User: The target is a bacterial nuclear transport factor 2 family protein: MTRTEAFEKAWRLAMKGDFTLVDEIYHPDYKATDVTTGIEHNLADDKAVVSSFAEEVTIGPYKTLSESENSLQVHPFSRFKNKEIFNSGKTSITYKEGKIVTQTSTMEDLDYDPSEGQDWNWEDYE

The starting nanobody is: QVQLQESGGGLVQAGGSLRLSCAASGNTDAIGGMGWYRQAPGKEREFVAAIGYGGKANYADSVKGRFTISRDNAKNTVYLQMNSLKPEDTAVYYCASILRNYWGQGTQVTVSS

Backbone model:
């Protein structure tokens, strides 16, 4: 299982209320920063945010943008259910002792459906 | 586009209460989850509370039991009821859309001892 696949699997379960894999892949020293806003999050904050709107959003596939020994950059897609509103993000991840220790994220609204012309459908991720 | 406007901040004694409001305008059908964040002097902006469009609320540990987030979807308004305020709650409070990067300009809350 690649690190992108492990990250995706953990958060896909979290969207359904199961944080078991999230708790396994994150380092105790974990801190996240949203680069656009400067917001600092701990893991409990991330869980609270996801729990508040998991039923309203579908997370599509994650793409690997770059990867090194201790870093990973992924590119997830999101759709608001019942609306044609789409987003993408870039999340830069660093590792300590094989676990995620930092995350830095940006987010961008899309004016197009990123699944159009691709070999995947939003229904596959619901 | 969506504009968010906070109100209700001010100066309050420790142990007191404030109610913040966040009114959304513009293309409000694009708004789903909403949240409150705060930034104390010399610190990074931190999460306070979030609420889904359907009303499911979650809180940072530091405010659980003291703060309540709620929303009135007919008015496109989100509220933060802040009770048992402490000096460490002093900050600029921002409302924001979750996953959509819309932010208000902030409202100052100052809790004096």
């Amino acid at each position: 299982m690649t690190r992108t696949e492990a990250f995706e699997k953990a958060w896909r379960l979290a969207m359904k209320g199961d944080f078991t894999l999230v708790d396994e892949i994150y380092h105790p020293d974990y801190k996240a920063t949203d680069v656009t806003t400067g917001i600092e999050h701990n893991l409990a904050d991330d869980k609270a945010v996801v729990s508040s709107f998991a039923e309203e959003v579908t997370i599509g596939p994650y793409k690997t943008l770059s990867e090194s020994e201790n870093s990973l950059q992924v590119h997830p897609f999101s759709r608001f259910k019942n609306k044609e509103i789409f987003n993408s993000g870039k999340t830069s991840i660093t590792y300590k002792e094989g676990k995620i220790v930092t995350q830095t994220s940006t987010m961008e609204d899309l004016d197009y459906d990123p699944s159009e012309g691709q070999d995947w459908n939003w229904e596959d991720y619901e | 586009q969506v504009q968010l406007q906070e109100s209700g901040g001010g100066l309050v004694q420790a142990g007191g209460s404030l109610r913040l409001s966040c009114a959304a305008s513009g293309n409000t059908d694009a708004i789903g989850g909403m949240g409150w964040y705060r930034q104390a002097p010399g610190k990074e902006r931190e999460f306070v509370a979030a609420i889904g469009y359907g009303g499911k609320a979650n809180y940072a540990d530091s405010v659980k039991g003291r703060f309540t987030i709620s929303r009135d979807n007919a008015k496109n308004t989100v509220y933060l009821q802040m009770n048992s305020l402490k000096p460490e709650d002093t900050a600029v409070y921002y409302c924001a859309s979750i996953l959509r990067n819309y932010w208000g300009q902030g409202t100052q809350v100052t809790v004096s001892s």

Where do they meet?

Reply: The binder's CDR3 lies against a hydrophobic patch that includes target Val49, Phe53, Phe80 and Met107, and reaches target Asp109. CDR2 follows a helical stretch around target Ser52 and Glu56, while the framework covers target Ile39 and Ala48. Numbering is sequential along each chain, not by an antibody scheme. Every structure and outcome here is computed, and none is measured.

User: Tell me plainly whether Asn58 to Ser with Tyr102 to Phe helps or harms binding.

Reply: Neither, really, in the prediction. In CDR2, Ser58 trades asparagine's hydrogen bond to target Ser52 for one to the backbone of target Ala48. In CDR3, Phe102 lacks the hydroxyl and loses the hydrogen bond to target Asp109. Neither original bond seems essential, and the starting sequence remains the working design.

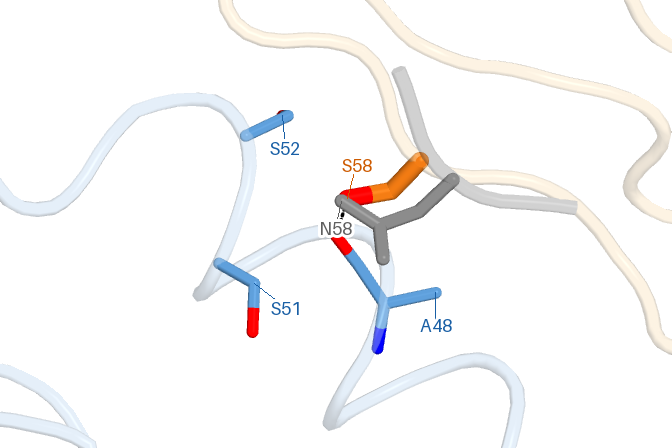
Asn58 to Ser near target Ala48, Ser51 and Ser52, with the old side chain gray, the new one orange and target residues blue. The close-ups each come from a single predicted structure, whose polar contacts are dashed; the text goes by what most predictions agree on, which may be fewer bonds.

User: How would you characterise the impact of Tyr53 to Asp with Ile98 to Val on the bound state?

Reply: The modelled bound state is essentially unaltered, so neither is kept. Asp53 in CDR2 preserves the hydrogen bond to target Glu56, which uses the binder's backbone and needs no particular side chain. The shorter Val98 in CDR3 lets go of target Val49 but still meets Phe53.

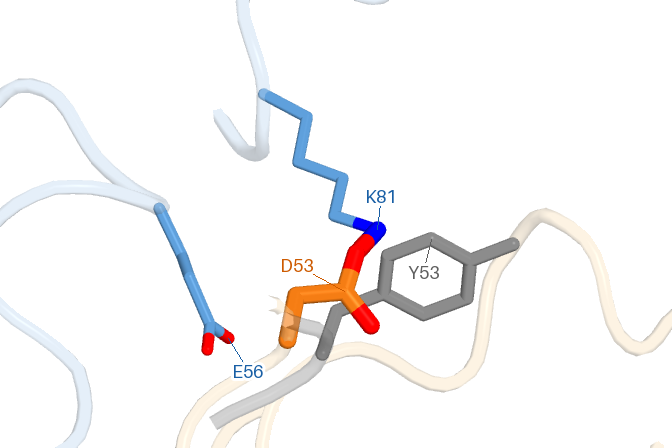
Tyr53 to Asp, with target Glu56 and Lys81.

User: Predict the outcome of Gly33 to Arg with Tyr59 to Arg on complex formation.

Reply: Complex formation is predicted to be strongly disfavoured. Gly33 in CDR1 only grazes target Glu56, as Tyr59 in CDR2 does target Ala48. The mutant cannot be placed reliably on the target, so there are no new contacts to explain the loss.

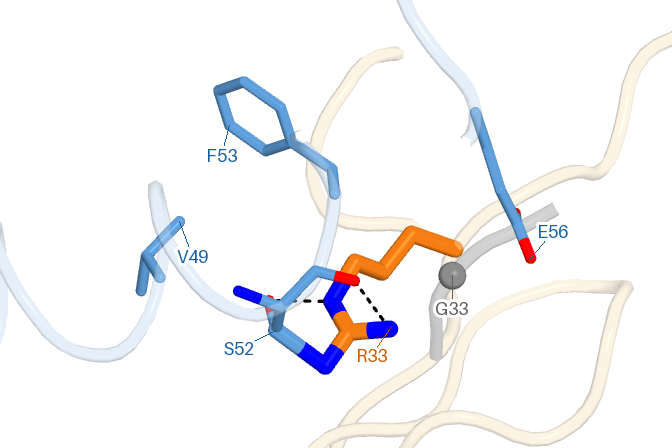
Gly33 to Arg, with target Val49, Ser52, Phe53 and Glu56.

User: Does the mutant with Gly33 to Arg and Asn101 to His gain or lose affinity?

Reply: It loses much of its predicted affinity. Asn101 in CDR3 lightly brushes target Thr36, Thr37 and Met107 beforehand, and again no dependable pose emerges afterwards. Arg33 is common to both failures, suggesting that so long a side chain cannot fit beside the target helix, though it is not tested alone.

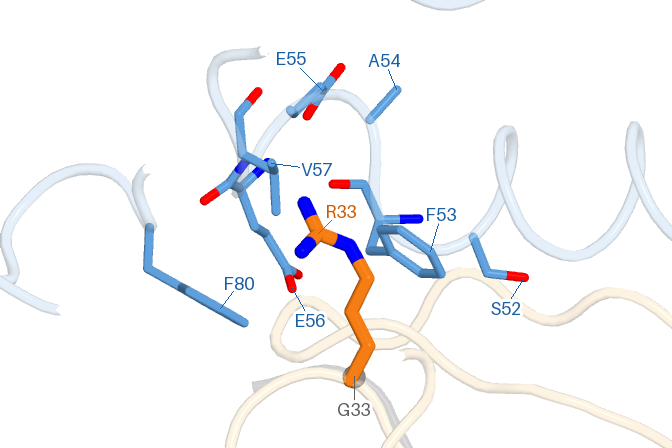
Gly33 to Arg, overlaid on the working design's pose near target Phe53, Glu56 and Phe80.

User: Does Ile51 to Phe with Gly52 to Glu help or harm?

Reply: It is predicted to harm binding severely. Both CDR2 residues originally skim target Ser52, and the mutant has no well-defined placement. Glutamate may crowd the helix and bring negative charge near target Glu56, but the binder's bulkier Phe51 could also be responsible.

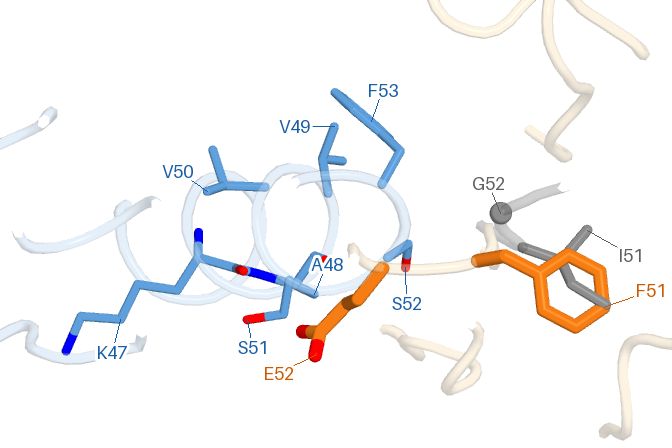
Gly52 to Glu and Ile51 to Phe, overlaid on the working design's pose beside target Lys47 through Phe53.

User: What do Ala50 to Asn, Gly52 to Asn and Ile98 to Lys do to the bound state?

Reply: The computed bound state is greatly destabilised. In the working design, the backbone of Ala50 in CDR2 bonds to target Ser52, and Ile98 rests against target Val49 and Phe53. The mutant gives no trustworthy pose. Burying lysine's charge could be costly, as could enlarging binder Gly52.

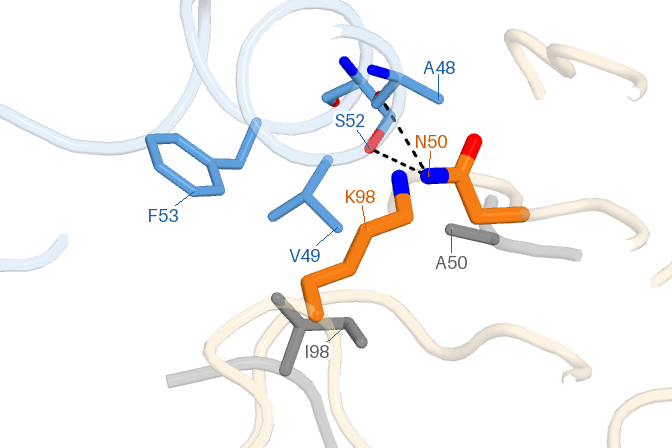
Ile98 to Lys and Ala50 to Asn, with target Ala48, Val49, Ser52 and Phe53.

User: What is the prediction for complex formation with Ala50 to Val and Tyr59 to Lys?

Reply: It is predicted to be about unaffected, so the working design stays. Val50 exchanges the backbone hydrogen bond for packing against target Val49 and Ser52. Lys59 finds no lasting partner, while binder Asn58 gains a bond to the backbone of target Ala48. These small shifts may cancel.

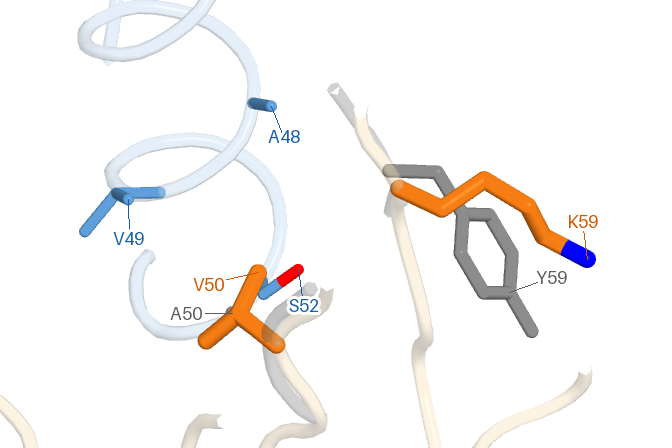
Ala50 to Val and Tyr59 to Lys, with target Ala48, Val49 and Ser52.

User: Tell me whether Ala30 to Arg with Gly33 to Ala gains or loses affinity.

Reply: It gains predicted affinity, and both substitutions enter the working design. In CDR1, Ala30 hardly reaches target Ile85, whereas the long, positive Arg30 forms a salt bridge with target Asp109. Ala33 makes only faint contact with target Ser52, Phe53 and Glu56. The salt bridge is the likelier cause, although the two changes are not separated.

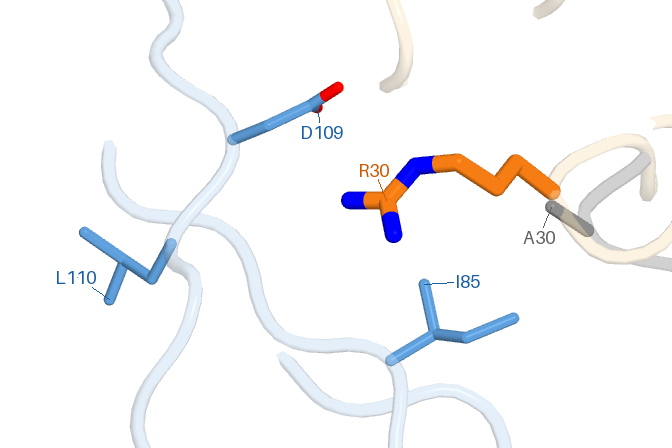
Ala30 to Arg, with target Ile85, Asp109 and Leu110.

User: Does Gly54 to Trp with Asn101 to Asp help or harm that design?

Reply: Neither, by the prediction, and they are left behind. Trp54 in CDR2 loses glycine's backbone bond to target Glu56, though binder Ala33 picks one up. Asp101 settles against target Thr36 but approaches the like charge of target Asp34. New packing, including binder Tyr53 against target Phe80, may offset the costs.

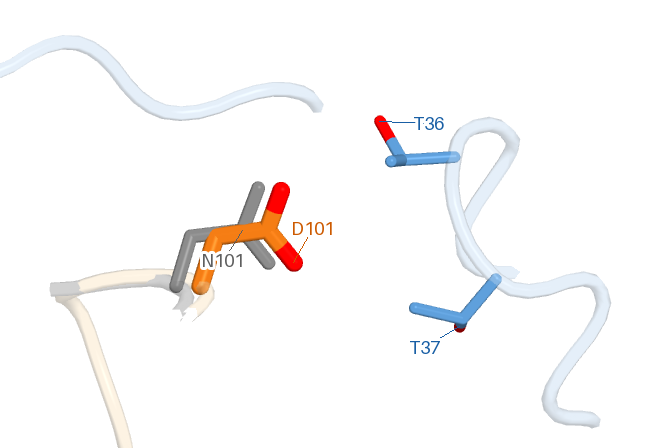
Asn101 to Asp, with target Thr36 and Thr37.

User: How do Gly32 to Ser, Gly54 to Ile and Arg100 to Leu affect the bound state?

Reply: The modelled bound state is stabilised, and all three join the working design. Ser32 in CDR1 leans on target Phe80 and Lys83, where glycine offers almost nothing. Ile54 keeps the backbone bond to target Glu56 and adds packing against it. Leu100 in CDR3 gives up the salt bridge to target Asp109 and nestles against Phe80, Ile85 and Asp109 instead. With binder Arg30 already pairing with that aspartate, a hydrophobic residue may suit this spot, but the gain belongs to the set.

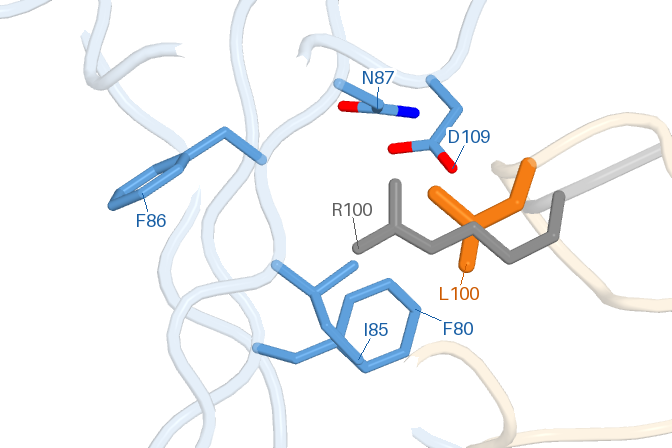
Arg100 to Leu, with target Phe80, Ile85 and Asp109.

User: Predict how Asp29 to Trp, Arg30 to Ile and Ile31 to Leu affect complex formation.

Reply: It is predicted to be heavily disfavoured. Ile30 cannot replace arginine's salt bridge to target Asp109 or its hydrogen bonds to the backbone of target Glu84 and Leu110. Trp29 bonds through its backbone to target Lys83, and Leu31 stays marginal. Losing the arginine network plausibly dominates, though binder Leu99 also parts from target Met107.

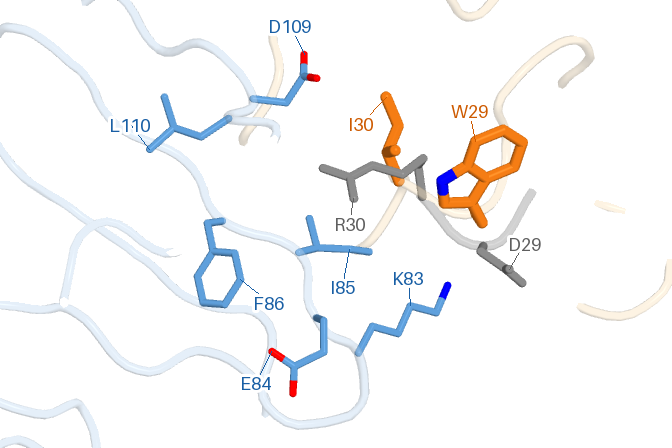
Arg30 to Ile and Asp29 to Trp, with target Lys83, Glu84, Asp109 and Leu110.

User: Is affinity gained or lost with Ala33 to Thr and Leu99 to Met?

Reply: Predicted affinity is lost. Leu99 in CDR3 fits among target Phe53, Val57, Phe80 and Met107, with a backbone bond to target Asn87. Met99 retains only the two phenylalanines, so branched leucine may fill this patch better. Thr33 gains contact with target Phe53 while binder Ile98 loses it, so either substitution could contribute.

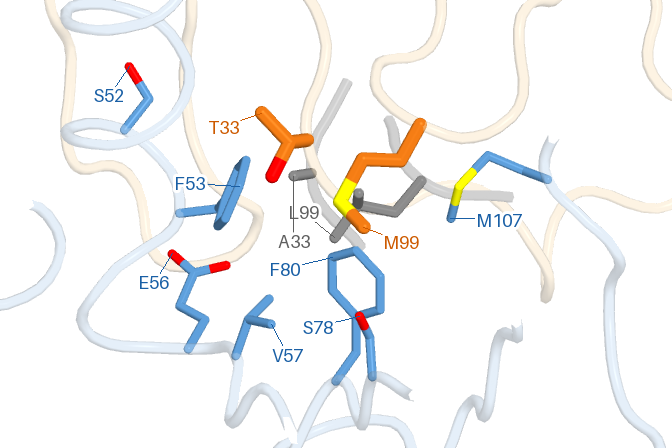
Leu99 to Met and Ala33 to Thr, with target Phe53, Val57, Phe80 and Met107.

User: Plainly, does Ile54 to Arg with Leu99 to Met help or harm?

Reply: It harms predicted binding. Arg54 preserves isoleucine's contacts with target Glu56, while Met99 again gives up target Val57, Met107 and Asn87. The same losses alongside a different substitution strengthen the inference that methionine is the problem.

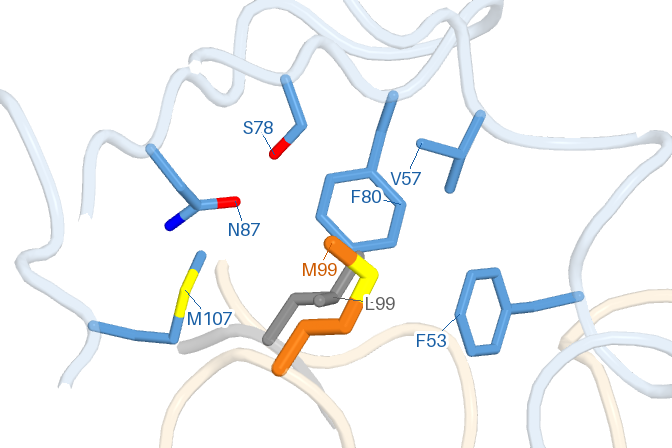
Leu99 to Met, with target Phe53, Val57, Asn87 and Met107.

User: How would you characterise the bound state after Arg30 to Trp with Ala57 to Phe?

Reply: It is sharply destabilised in the model. Trp30 lies against target Ile85 and Asp109 but makes none of arginine's polar bonds. Phe57 in CDR2 loses alanine's glancing contact with target Ser52. Bulk at binder position 30 appears to be a poor substitute for charge and hydrogen bonding.

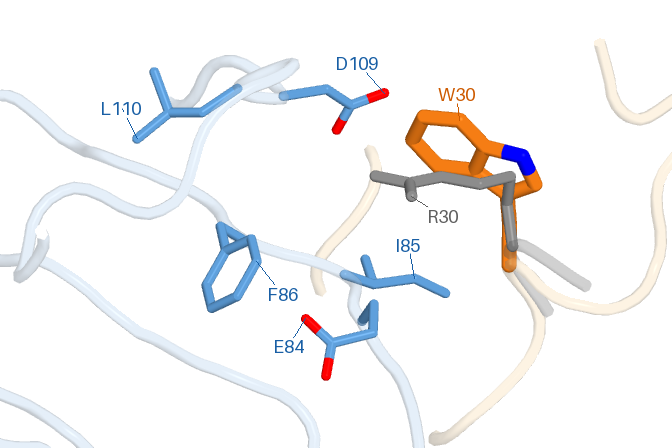
Arg30 to Trp, with target Glu84, Ile85, Asp109 and Leu110.

User: What happens to complex formation with Tyr53 to His and Leu100 to Arg?

Reply: It is predicted to be disfavoured. His53 keeps the backbone bond to target Glu56 and swaps contact with target Lys83 for a hydrogen bond to Asn82. Arg100 leaves target Phe80, Ile85 and Asp109 to pair with target Asp46, and binder Leu99 loses its bond to target Asn87. The new salt bridge seems to come with a less favourable seating of CDR3.

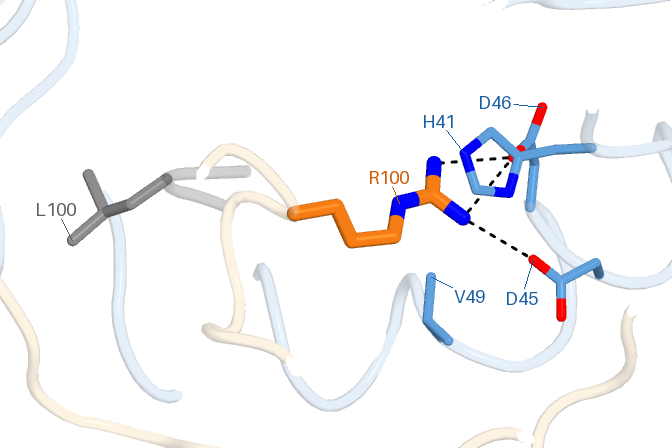
Leu100 to Arg, with the old binder overlaid on the new pose near target His41, Asp45, Asp46 and Val49.

User: Does the mutant with Tyr53 to Arg, Leu100 to Arg and Tyr102 to Arg gain or lose affinity?

Reply: It is expected to lose affinity. Arg100 bonds to target Asn87 and Asp109 but sacrifices leucine's packing. Arg102 drops tyrosine's hold on target Asp109, and Arg53 sits near the positive target Lys83. The added polar bonds apparently do not repay the combined losses.

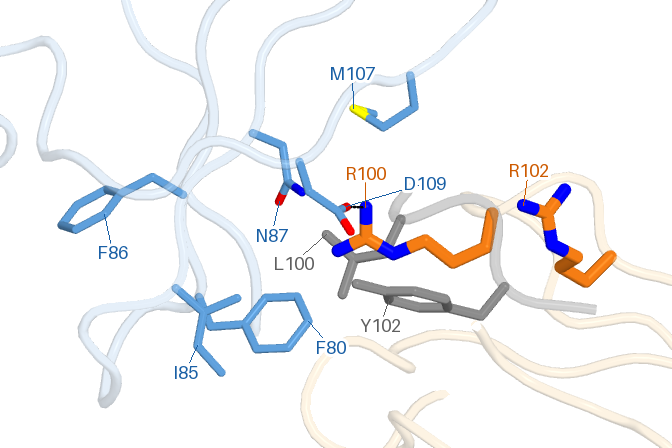
Leu100 to Arg and Tyr102 to Arg, with target Phe80, Ile85, Asn87 and Asp109.

User: Does Tyr53 to Arg with Asn58 to Gly help or harm?

Reply: Neither, really, as computed, and the working design is unchanged. Arg53 keeps the backbone bond to target Glu56 despite the nearby target Lys83. Gly58 loses the bond to target Ser52 and most contact with Ala48. In possible compensation, binder Ser32 bonds to target Glu56 and binder Ile54 meets target Glu55. This tolerance suggests that the triple-arginine mutant suffers mainly at positions 100 or 102.

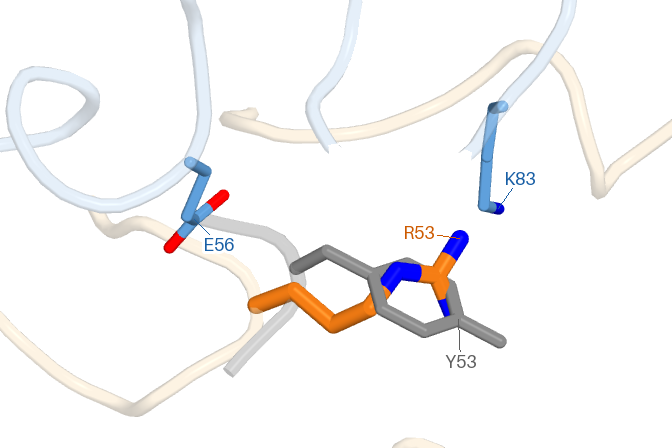
Tyr53 to Arg, with target Glu56 and Lys83.

User: What is the impact of Arg30 to Tyr, Ala50 to Trp and Gly52 to Tyr on the bound state?

Reply: The predicted bound state is severely destabilised, with no reliable pose to inspect. Tyr30 removes the charge that pairs with target Asp109. In the working design, Ala50 and Gly52 both bond to target Ser52 through their backbones, an approach probably too close for large aromatic rings.

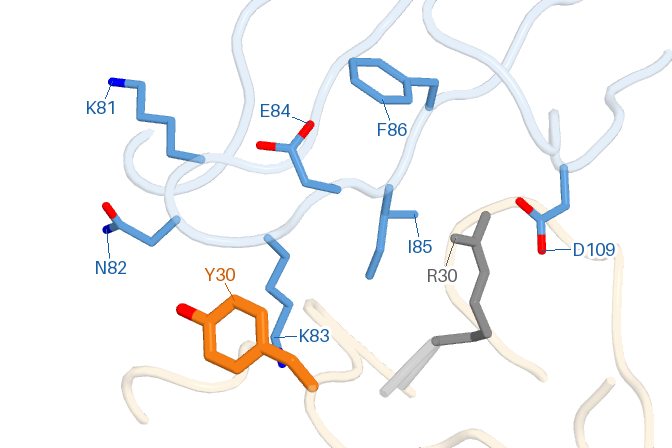
Arg30 to Tyr, overlaid on the working design's pose near target Lys83, Glu84, Ile85 and Asp109.

User: Which design comes out best overall?

Reply: The working design carrying Ala30 to Arg, Gly32 to Ser, Gly33 to Ala, Gly54 to Ile and Arg100 to Leu is predicted to bind far better than the start. Its sequence is: QVQLQESGGGLVQAGGSLRLSCAASGNTDRISAMGWYRQAPGKEREFVAAIGYIGKANYADSVKGRFTISRDNAKNTVYLQMNSLKPEDTAVYYCASILLNYWGQGTQVTVSS

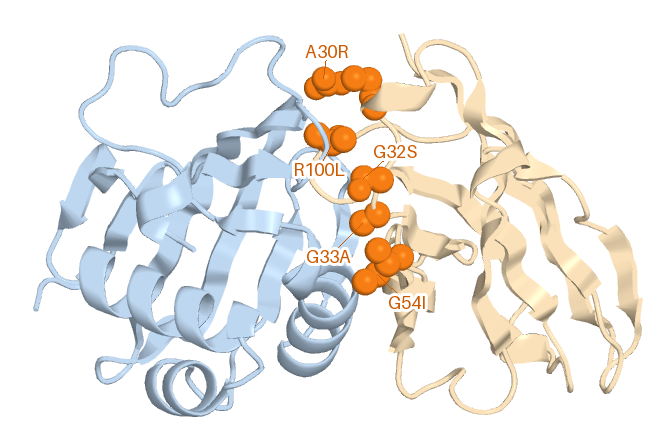
The final complex, with the target pale blue, the binder pale orange and side chains that differ from the start as orange spheres.

User: What does this target want from a binder?

Reply: The predictions favour a hydrophobic CDR3 with a charged anchor beside it, although each preference is inferred from combined substitutions. Binder Ile98, Leu99 and Leu100 cover the patch from target Val49 and Phe53 to Phe80 and Ile85. Binder Arg30 pairs with target Asp109 and bonds to the nearby target backbone.

Along the target helix, they favour small binder residues: alanine at 33, alanine or valine at 50, and glycine at 52. Binder Ser32 and Ile54 add packing, while positions 53 and 58 accept varied side chains. Framework Tyr37, Arg45 and Trp103 surround target Ile39, and framework Phe47 covers target Ala48 and Val49, though no mutant tests these.

The predictions argue against replacing binder Arg30 with hydrophobic or aromatic residues, placing arginine at 33, enlarging Gly52, using methionine at 99, or putting positive charge at 98 or 100.